Mutating an antibody against an ESX-1 secretion-associated protein

The target is an ESX-1 secretion-associated protein from Mycobacteriaceae: MANQLRVDFDAWEDHASWWDNESAEAARRMATDPDTLESARHAFGKIGSSTVGQAYADALAARHDLGQRLAANAQAVANHIRRNLQTYADQEHENQQTLRT

The starting antibody Fv, numbered sequentially along each chain, is: VH: DVQLQESGPSLVKPSQTLSLTCSVTGDSITSGFWSWIRKFPGNRLEYMGYVNKRGSALYNPSLKSRISITRDTSKNQYYLDLNSVTTEDTATYYCANNTGSYWGQGTLVTVSA VL: DIVLTQSPATLSVTPGNSVSLSCRASQSILLLLHWYQQKSHESPRLLIKYAELLESGIPSRFSGSGSGTDFTLSINSVETEDFGMYFCQQFMSLPFTFGGGTKLEIK

This is the structural model for those sequences.
């Protein structure tokens, strides 16, 4: 019983850590810094007024925003898993104290 | 390029254990999470579980009493064992990476007396 | 378990027209939904990750939208190679359930 419970905790913590990694990867891979974004606005024409350059920059900004939203969602899942693990651990401690008394 | 290939028996008798192998090439199974999914007659897909980078597994709760997913890192393979099968376990079984980017071709397993 | 309901069950379309497929979750799954295509005798093929992210190698006529409980897969100007089954899958909680599928067929 103790070994199976410990294995379940480790597997669920690994699952939560997978979401931590997905959060970091989404933020990193889809990020566009301000200098890169400004360069993209001018990639296809003269200063600032290129319709193609603006559309390209808008696409990069949208991708960055999606990455931030994905990162937040992934972290929310990881946090939810860890709160559940804490609730389960608290219930186990409470049960053991009851049995001892 | 990552490729997955299922292998195992195509016919299993009720109450026996269904055992399948997924052979992975093009990536190490220690660098990813690896899943089993099955498709029943009538196009219903069911996620069965996965094994993680450290060899620990998590399962669909509906299967947890009779499923085991394990791996052998020296062969770069991971496995499905499903105990006490019934005819309702007849399905096409797929191995896949956890993100769903790579799937095996699928293997039909029929459970029949 | 989180239930994903896909509609319609079957969608008939003339090539060249555009279509939208629906996937509805029984509770919020944020953006944590993938779309797959499966043709007869083939394995599922990942199209869209995280509701909106087009998988590498997938034609740009495919797009995804939605969050929370309501999600849409759109195919602009359907081609004959697009006919087949389409499934959504959620990754919010185990079991990572699939929708019942939409069959896209030639009208």
């Amino acid at each position: 019983m103790a070994n199976q419970l410990r294995v379940d905790f480790d597997a669920w913590e690994d699952h939560a850590s997978w979401w931590d990694n997905e959060s970091a990867e989404a933020a990193r891979r889809m990020a566009t810094d301000p200098d890169t974004l400004e360069s993209a606005r001018h990639a296809f024409g003269k200063i600032g007024s290129s319709t193609v350059g603006q559309a390209y920059a808008d696409a990069l900004a949208a991708r960055h925003d999606l990455g931030q939203r994905l990162a937040a969602n992934a972290q929310a899942v990881a946090n939810h898993i860890r709160r559940n693990l804490q609730t389960y651990a608290d219930q186990e401690h409470e049960n053991q104290q009851t049995l001892r008394t | 390029d990552v490729q997955l290939q299922e292998s195992g028996p195509s016919l299993v008798k009720p109450s026996q254990t269904l055992s399948l192998t997924c052979s992975v090439t093009g990536d190490s199974i220690t660098s990813g999470f690896w899943s089993w999914i099955r498709k029943f007659p009538g196009n219903r897909l069911e996620y069965m579980g996965y094994v993680n980078k450290r060899g620990s597994a998590l399962y669909n709760p509906s299967l947890k009493s009779r499923i085991s997913i394990t791996r052998d890192t020296s062969k770069n393979q991971y496995y499905l064992d499903l105990n006490s099968v019934t005819t309702e376990d007849t399905a096409t079984y797929y191995c896949a990476n956890n993100t769903g980017s790579y799937w095996g071709q699928g293997t039909l397993v029929t459970v029949s007396a | 378990d989180i239930v994903l309901t896909q509609s319609p069950a079957t969608l008939s379309v003339t090539p060249g027209n555009s279509v939208s497929l629906s996937c509805r979750a029984s509770q919020s799954i944020l953006l944590l939904l993938h779309w797959y295509q499966q043709k007869s005798h083939e394995s599922p093929r990942l199209l869209i990750k995280y509701a909106e992210l087009l998988e590498s190698g997938i034609p740009s006529r495919f797009s995804g939208s939605g969050s929370g409980t309501d999600f849409t897969l759109s195919i602009n100007s359907v081609e004959t190679e697009d006919f087949g089954m389409y499934f959504c899958q959620q990754f919010m909680s185990l079991p990572f359930t699939f929708g019942g599928g939409t069959k896209l067929e030639i009208k």

Every effect reported here rests on a prediction of the interface, so structures and outcomes alike are computed, not measured.

Heavy Leu58 rests against target Ala11, Trp12 and His15, while heavy Asn98 grazes target Trp18. With heavy L58N and N98R, would predicted binding get stronger? No, it would weaken sharply, and the variant has no reliable pose. Losing a nonpolar contact or adding a long, charged side chain could each be responsible.

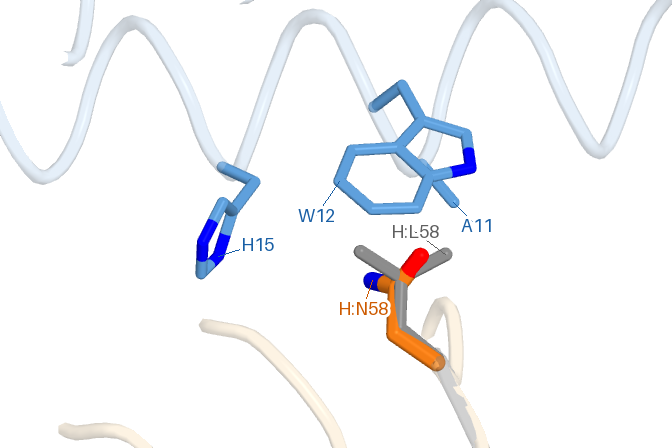
Heavy L58N is laid onto the parent's pose, with the old side chain gray, the new one orange, and target Ala11, Trp12 and His15 blue. Here and below, any dashes link polar atoms that lie close in one sampled model; the text follows the consensus of the predictions, so the two can differ.

Heavy Tyr50 packs against and hydrogen-bonds to target His15, and light Leu31 touches target Arg69 and Leu70. What do heavy Y50Q and light L31Y do to predicted binding? They impair it severely, leaving the binder's placement uncertain. Glutamine lacks the ring that met the histidine, and tyrosine may be too bulky at light 31.

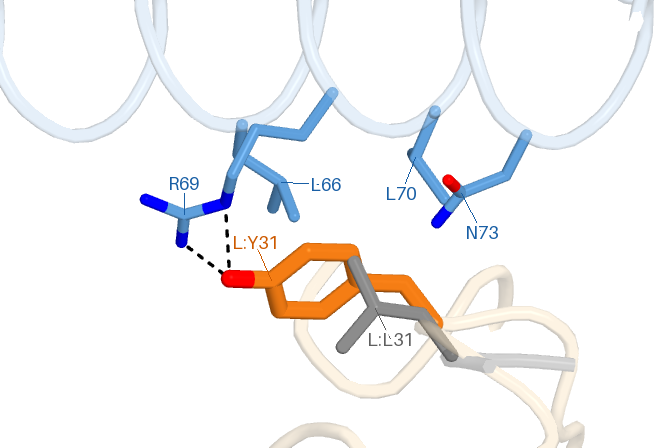
Light L31Y is shown with target Leu66, Arg69, Leu70 and Asn73.

Heavy Asn98 only brushes target Trp18, and light Phe96 lies against target His15. Do heavy N98H and light F96W raise predicted binding? They do, and this variant becomes the parent. Heavy His98 now packs against target Trp18, while light Trp96 keeps the histidine contact. More ring surface probably suits these aromatic target residues, though neither mutation can be credited alone.

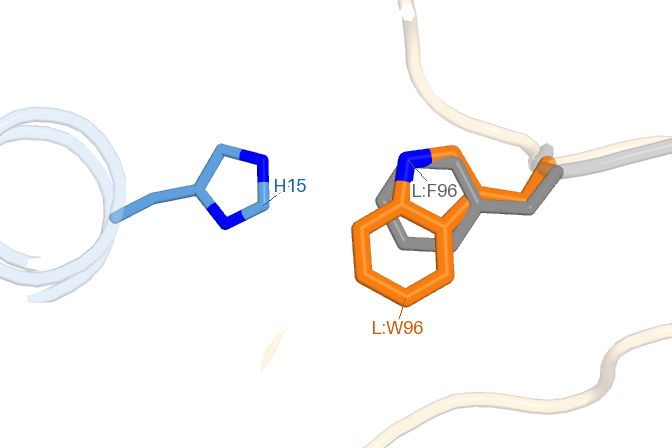
Light F96W is shown with target His15.

Heavy Phe33 contacts target Trp18, and heavy Ser56 contacts target Ala11. Are heavy F33W and S56N bad news for predicted binding? No, they are good news, and both carry forward. Heavy Trp33 spans target Asp14, His15 and Trp18, while heavy Asn56 keeps the alanine contact and adds a hydrogen bond to target Asp14. The broader ring, the amide's longer reach or both may account for the gain.

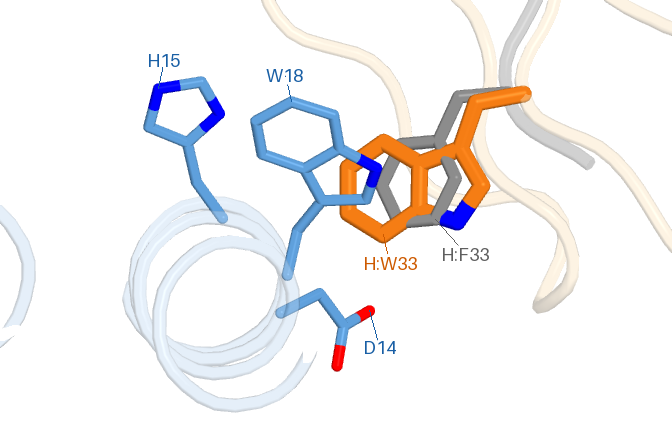
Heavy F33W is shown with target Asp14, His15 and Trp18.

Heavy Leu58 covers target Ala11, Trp12 and His15, and light Leu30 meets target Asn73. How does a variant with heavy L58V and light L30T fare against the parent? It is predicted to fare far worse, with no dependable pose. The shorter, beta-branched side chains may fail to reach surfaces that the leucines cover.

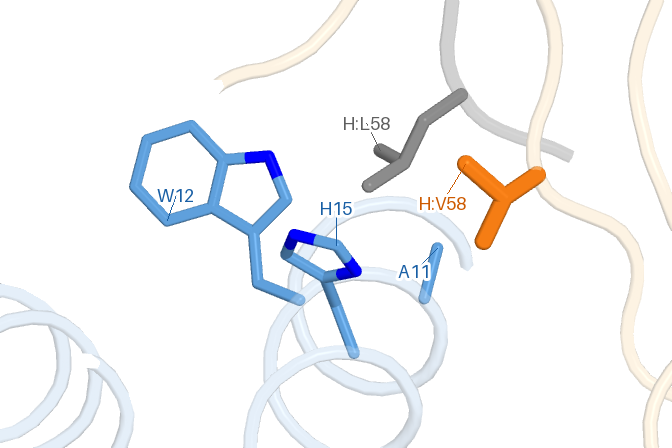
Heavy L58V is shown with target Ala11, Trp12 and His15.

Heavy Tyr50 offers target His15 a ring and a hydrogen bond, while light Leu31 sits against target Arg69 and Leu70. Would heavy Y50I and light L31F strengthen predicted binding? No, it would fall steeply, and no trustworthy pose emerges. Both replacements are hydrophobic, which suggests that this property alone is not enough at one or both sites.

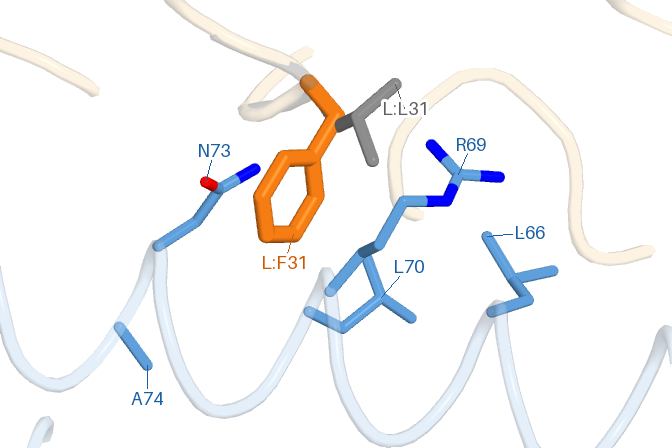
Light L31F is laid onto the parent's pose beside target Leu66, Arg69, Leu70, Asn73 and Ala74.

Heavy Thr99, in CDR-H3, makes glancing contact with target Trp18. What does heavy T99G do to predicted binding? It leaves it about unchanged, so the parent stays. The glycine has no steady target contact, and light Leu53 loses touch with target Leu70. The threonine side chain seems to contribute little.

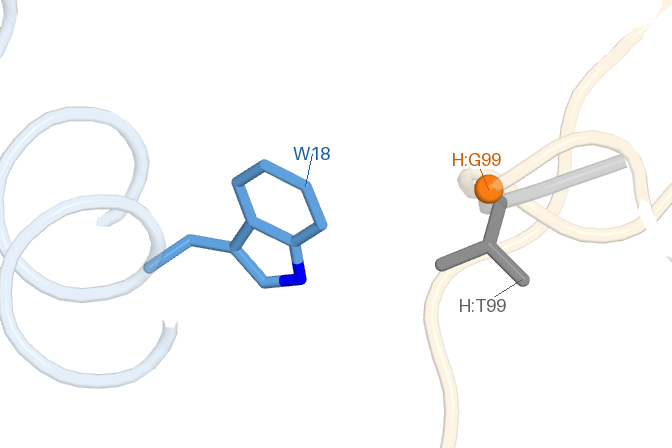
Heavy T99G is shown with target Trp18.

Heavy His98 leans on target Trp18, and light Leu53 on target Met30, Leu66 and Leu70. Do heavy H98Y and light L53V raise predicted binding? They don't; they lower it. Heavy Tyr98 keeps the tryptophan contact and hydrogen-bonds to target His15, and light Tyr50 gains packing against target Glu22, but light Val53 reaches only target Met30. The larger ring or the branched valine may fit less well, though the contacts do not settle the cause.

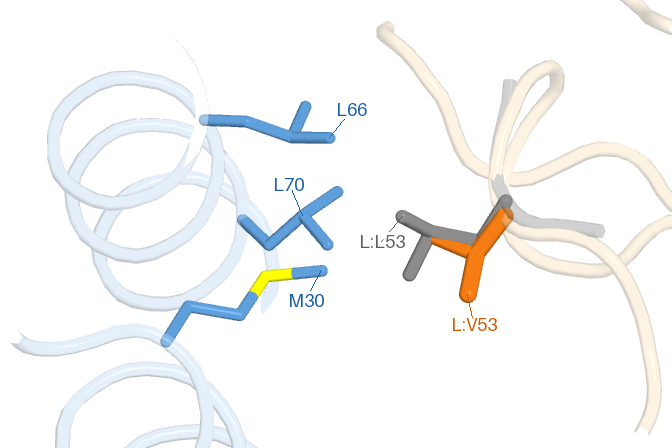
Light L53V is shown with target Met30, Leu66 and Leu70.

Heavy Arg54, in CDR-H2, lies against target Asp14 and forms a salt bridge with it. Is heavy R54Y bad news for predicted binding? It is neither good nor bad, and the arginine stays. Tyrosine still touches the aspartate without the salt bridge, and light Leu53 parts from target Leu70. The charge pairing appears dispensable when packing remains.

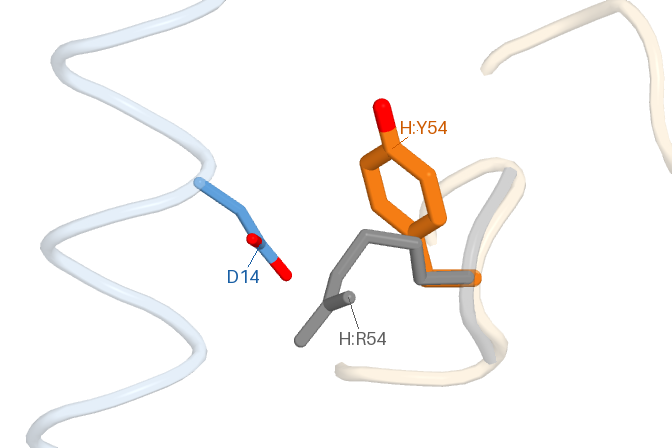
Heavy R54Y is shown with target Asp14.

Light Leu31, in CDR-L1, nestles against target Arg69 and Leu70. How does light L31W compare with the parent? It is predicted to fare much worse. The tryptophan keeps only the arginine contact, and light Leu53 also loses target Leu70, although light Leu94 gains target His15. This lone mutation suggests that a large ring fits poorly here, consistent with the paired variants carrying tyrosine or phenylalanine.

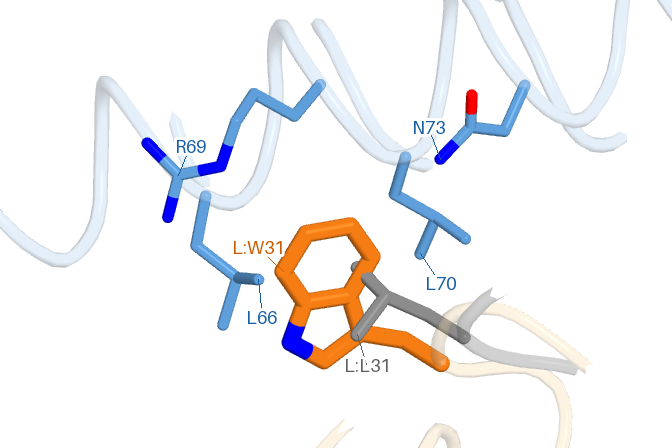
Light L31W is shown with target Leu66, Arg69, Leu70 and Asn73.

Heavy Asn56 touches target Ala11 and hydrogen-bonds to target Asp14. If the binder carried heavy N56Y, would predicted binding get stronger? No, it would stay about the same, so the parent is kept. Tyrosine gives up the hydrogen bond and spreads over target Val7, Asp10 and Ala11. The wider packing plausibly offsets the lost polar contact.

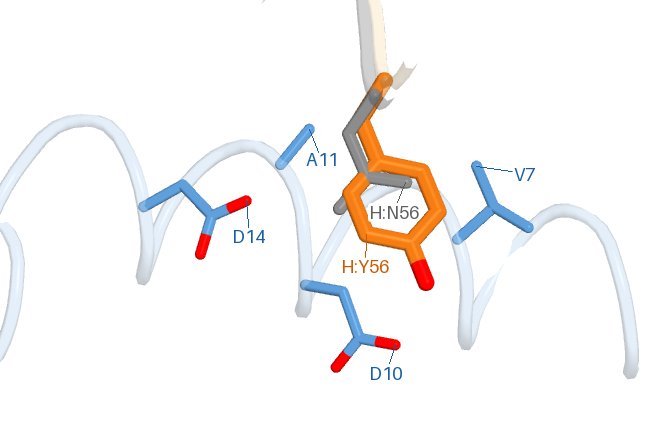
Heavy N56Y is shown with target Val7, Asp10, Ala11 and Asp14.

Heavy Trp33 stretches across target Asp14, His15 and Trp18, and light Leu32 meets target Trp19. What do heavy W33I and light L32H do to predicted binding? They impair it greatly, and the variant cannot be placed reliably. Removing the broad ring, putting a more polar group beside target Trp19, or both could explain the loss.

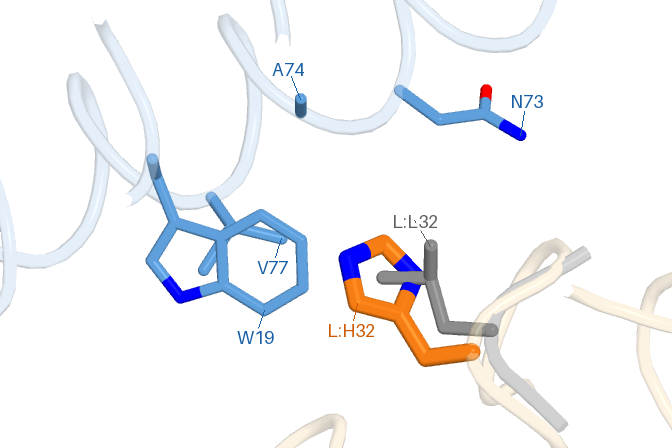
Light L32H is laid onto the parent's pose beside target Trp19, Asn73, Ala74 and Val77.

Light Tyr50 hydrogen-bonds to target Glu22 and touches target Leu70, while light Leu53 contacts target Met30, Leu66 and Leu70. Do light Y50D and L53R raise predicted binding? They don't; it is about flat, and neither is kept. Light Asp50 retains only target Leu70, and light Arg53 only target Met30. The contacts do not explain why these losses cost so little.

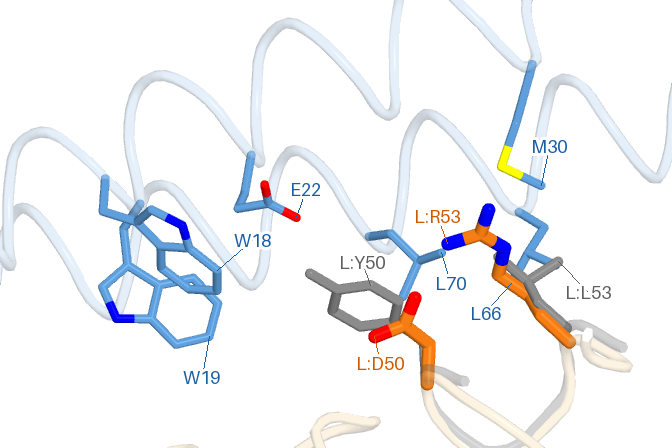
Light L53R and Y50D are shown with target Trp18, Trp19, Glu22, Met30, Leu66 and Leu70.

Light Phe91, in CDR-L3, presses against target Trp19. Is light F91L bad news for predicted binding? No, it is good news, and this variant becomes the parent. Leucine keeps that contact, while light Leu94 gains target His15 and light Trp96 gains target Trp18. The smaller nonpolar side chain may let the loop settle closer to the target helix.

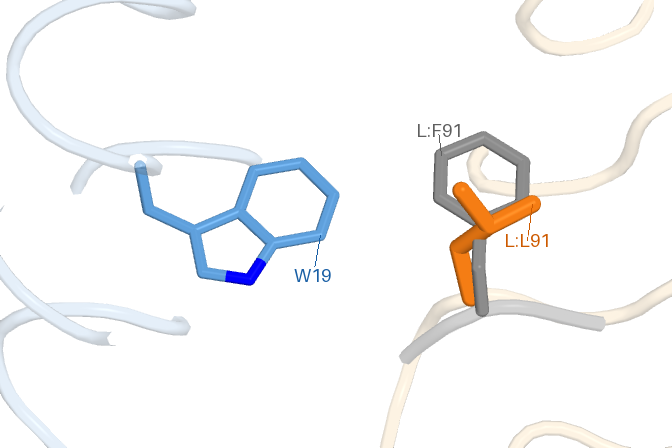
Light F91L is shown with target Trp19.

Light Glu52, in CDR-L2, touches target Leu66 and forms a salt bridge with target Arg69. How does light E52M fare against the parent? It is predicted to fare about equally, so the glutamate stays. Methionine keeps the leucine contact without the salt bridge, and light Leu53 loses target Leu66. This charge pair also seems to add little.

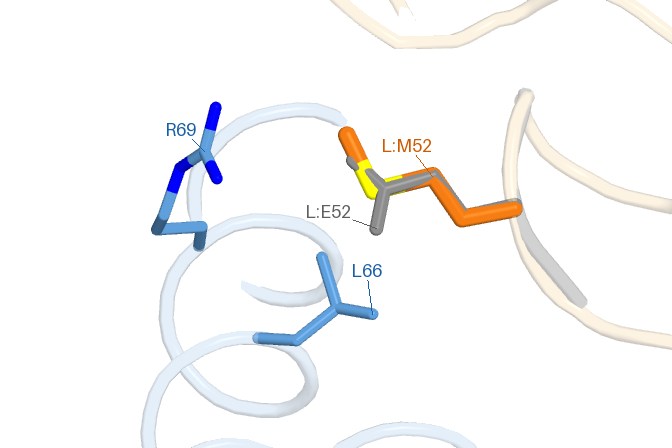
Light E52M is shown with target Leu66 and Arg69.

The best design carries heavy F33W, S56N and N98H with light F91L and F96W. It is predicted to bind far better than the start, with moderate confidence in the modelled interface: VH: DVQLQESGPSLVKPSQTLSLTCSVTGDSITSGWWSWIRKFPGNRLEYMGYVNKRGNALYNPSLKSRISITRDTSKNQYYLDLNSVTTEDTATYYCANHTGSYWGQGTLVTVSA VL: DIVLTQSPATLSVTPGNSVSLSCRASQSILLLLHWYQQKSHESPRLLIKYAELLESGIPSRFSGSGSGTDFTLSINSVETEDFGMYFCQQLMSLPWTFGGGTKLEIK

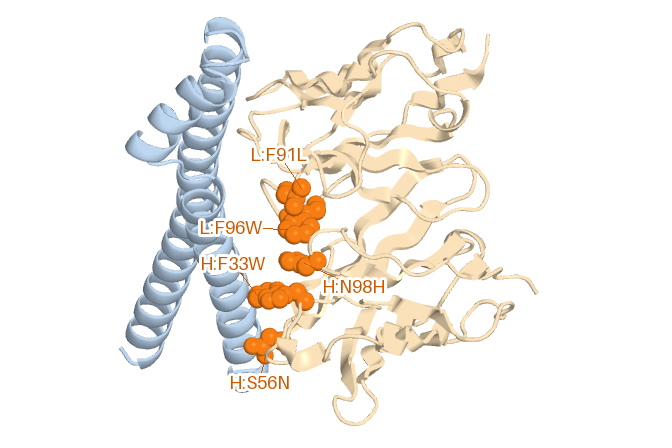
The final complex shows the target in pale blue, the binder in pale orange, and side chains that differ from the start as orange spheres.

The predictions favor a binder that covers the helical face bearing target Asp14, His15, Trp18 and Trp19. The preferred arrangement surrounds target His15 and Trp18 with rings: heavy Trp33, Tyr50 and His98, and light Trp96. Evidence for these comes from paired mutations, so their individual shares are uncertain. Leucines fill in around them, with light 32 and 91 against target Trp19, heavy 58 and light 94 against target Trp12 and His15, and light 30 and 31 by target Asn73 and Arg69. The amides of heavy Asn52 and Asn56 hydrogen-bond to target Asp14, though tyrosine serves about equally at heavy 56.

The predictions tolerate losing the salt bridge at heavy 54 or light 52, or the side chain at heavy 99. They most clearly disfavor a bulky ring at light 31. With less certainty about the individual mutations, they also argue against shortening heavy Leu58 or light Leu30, making light Leu32 polar, or removing the rings at heavy 33 and 50.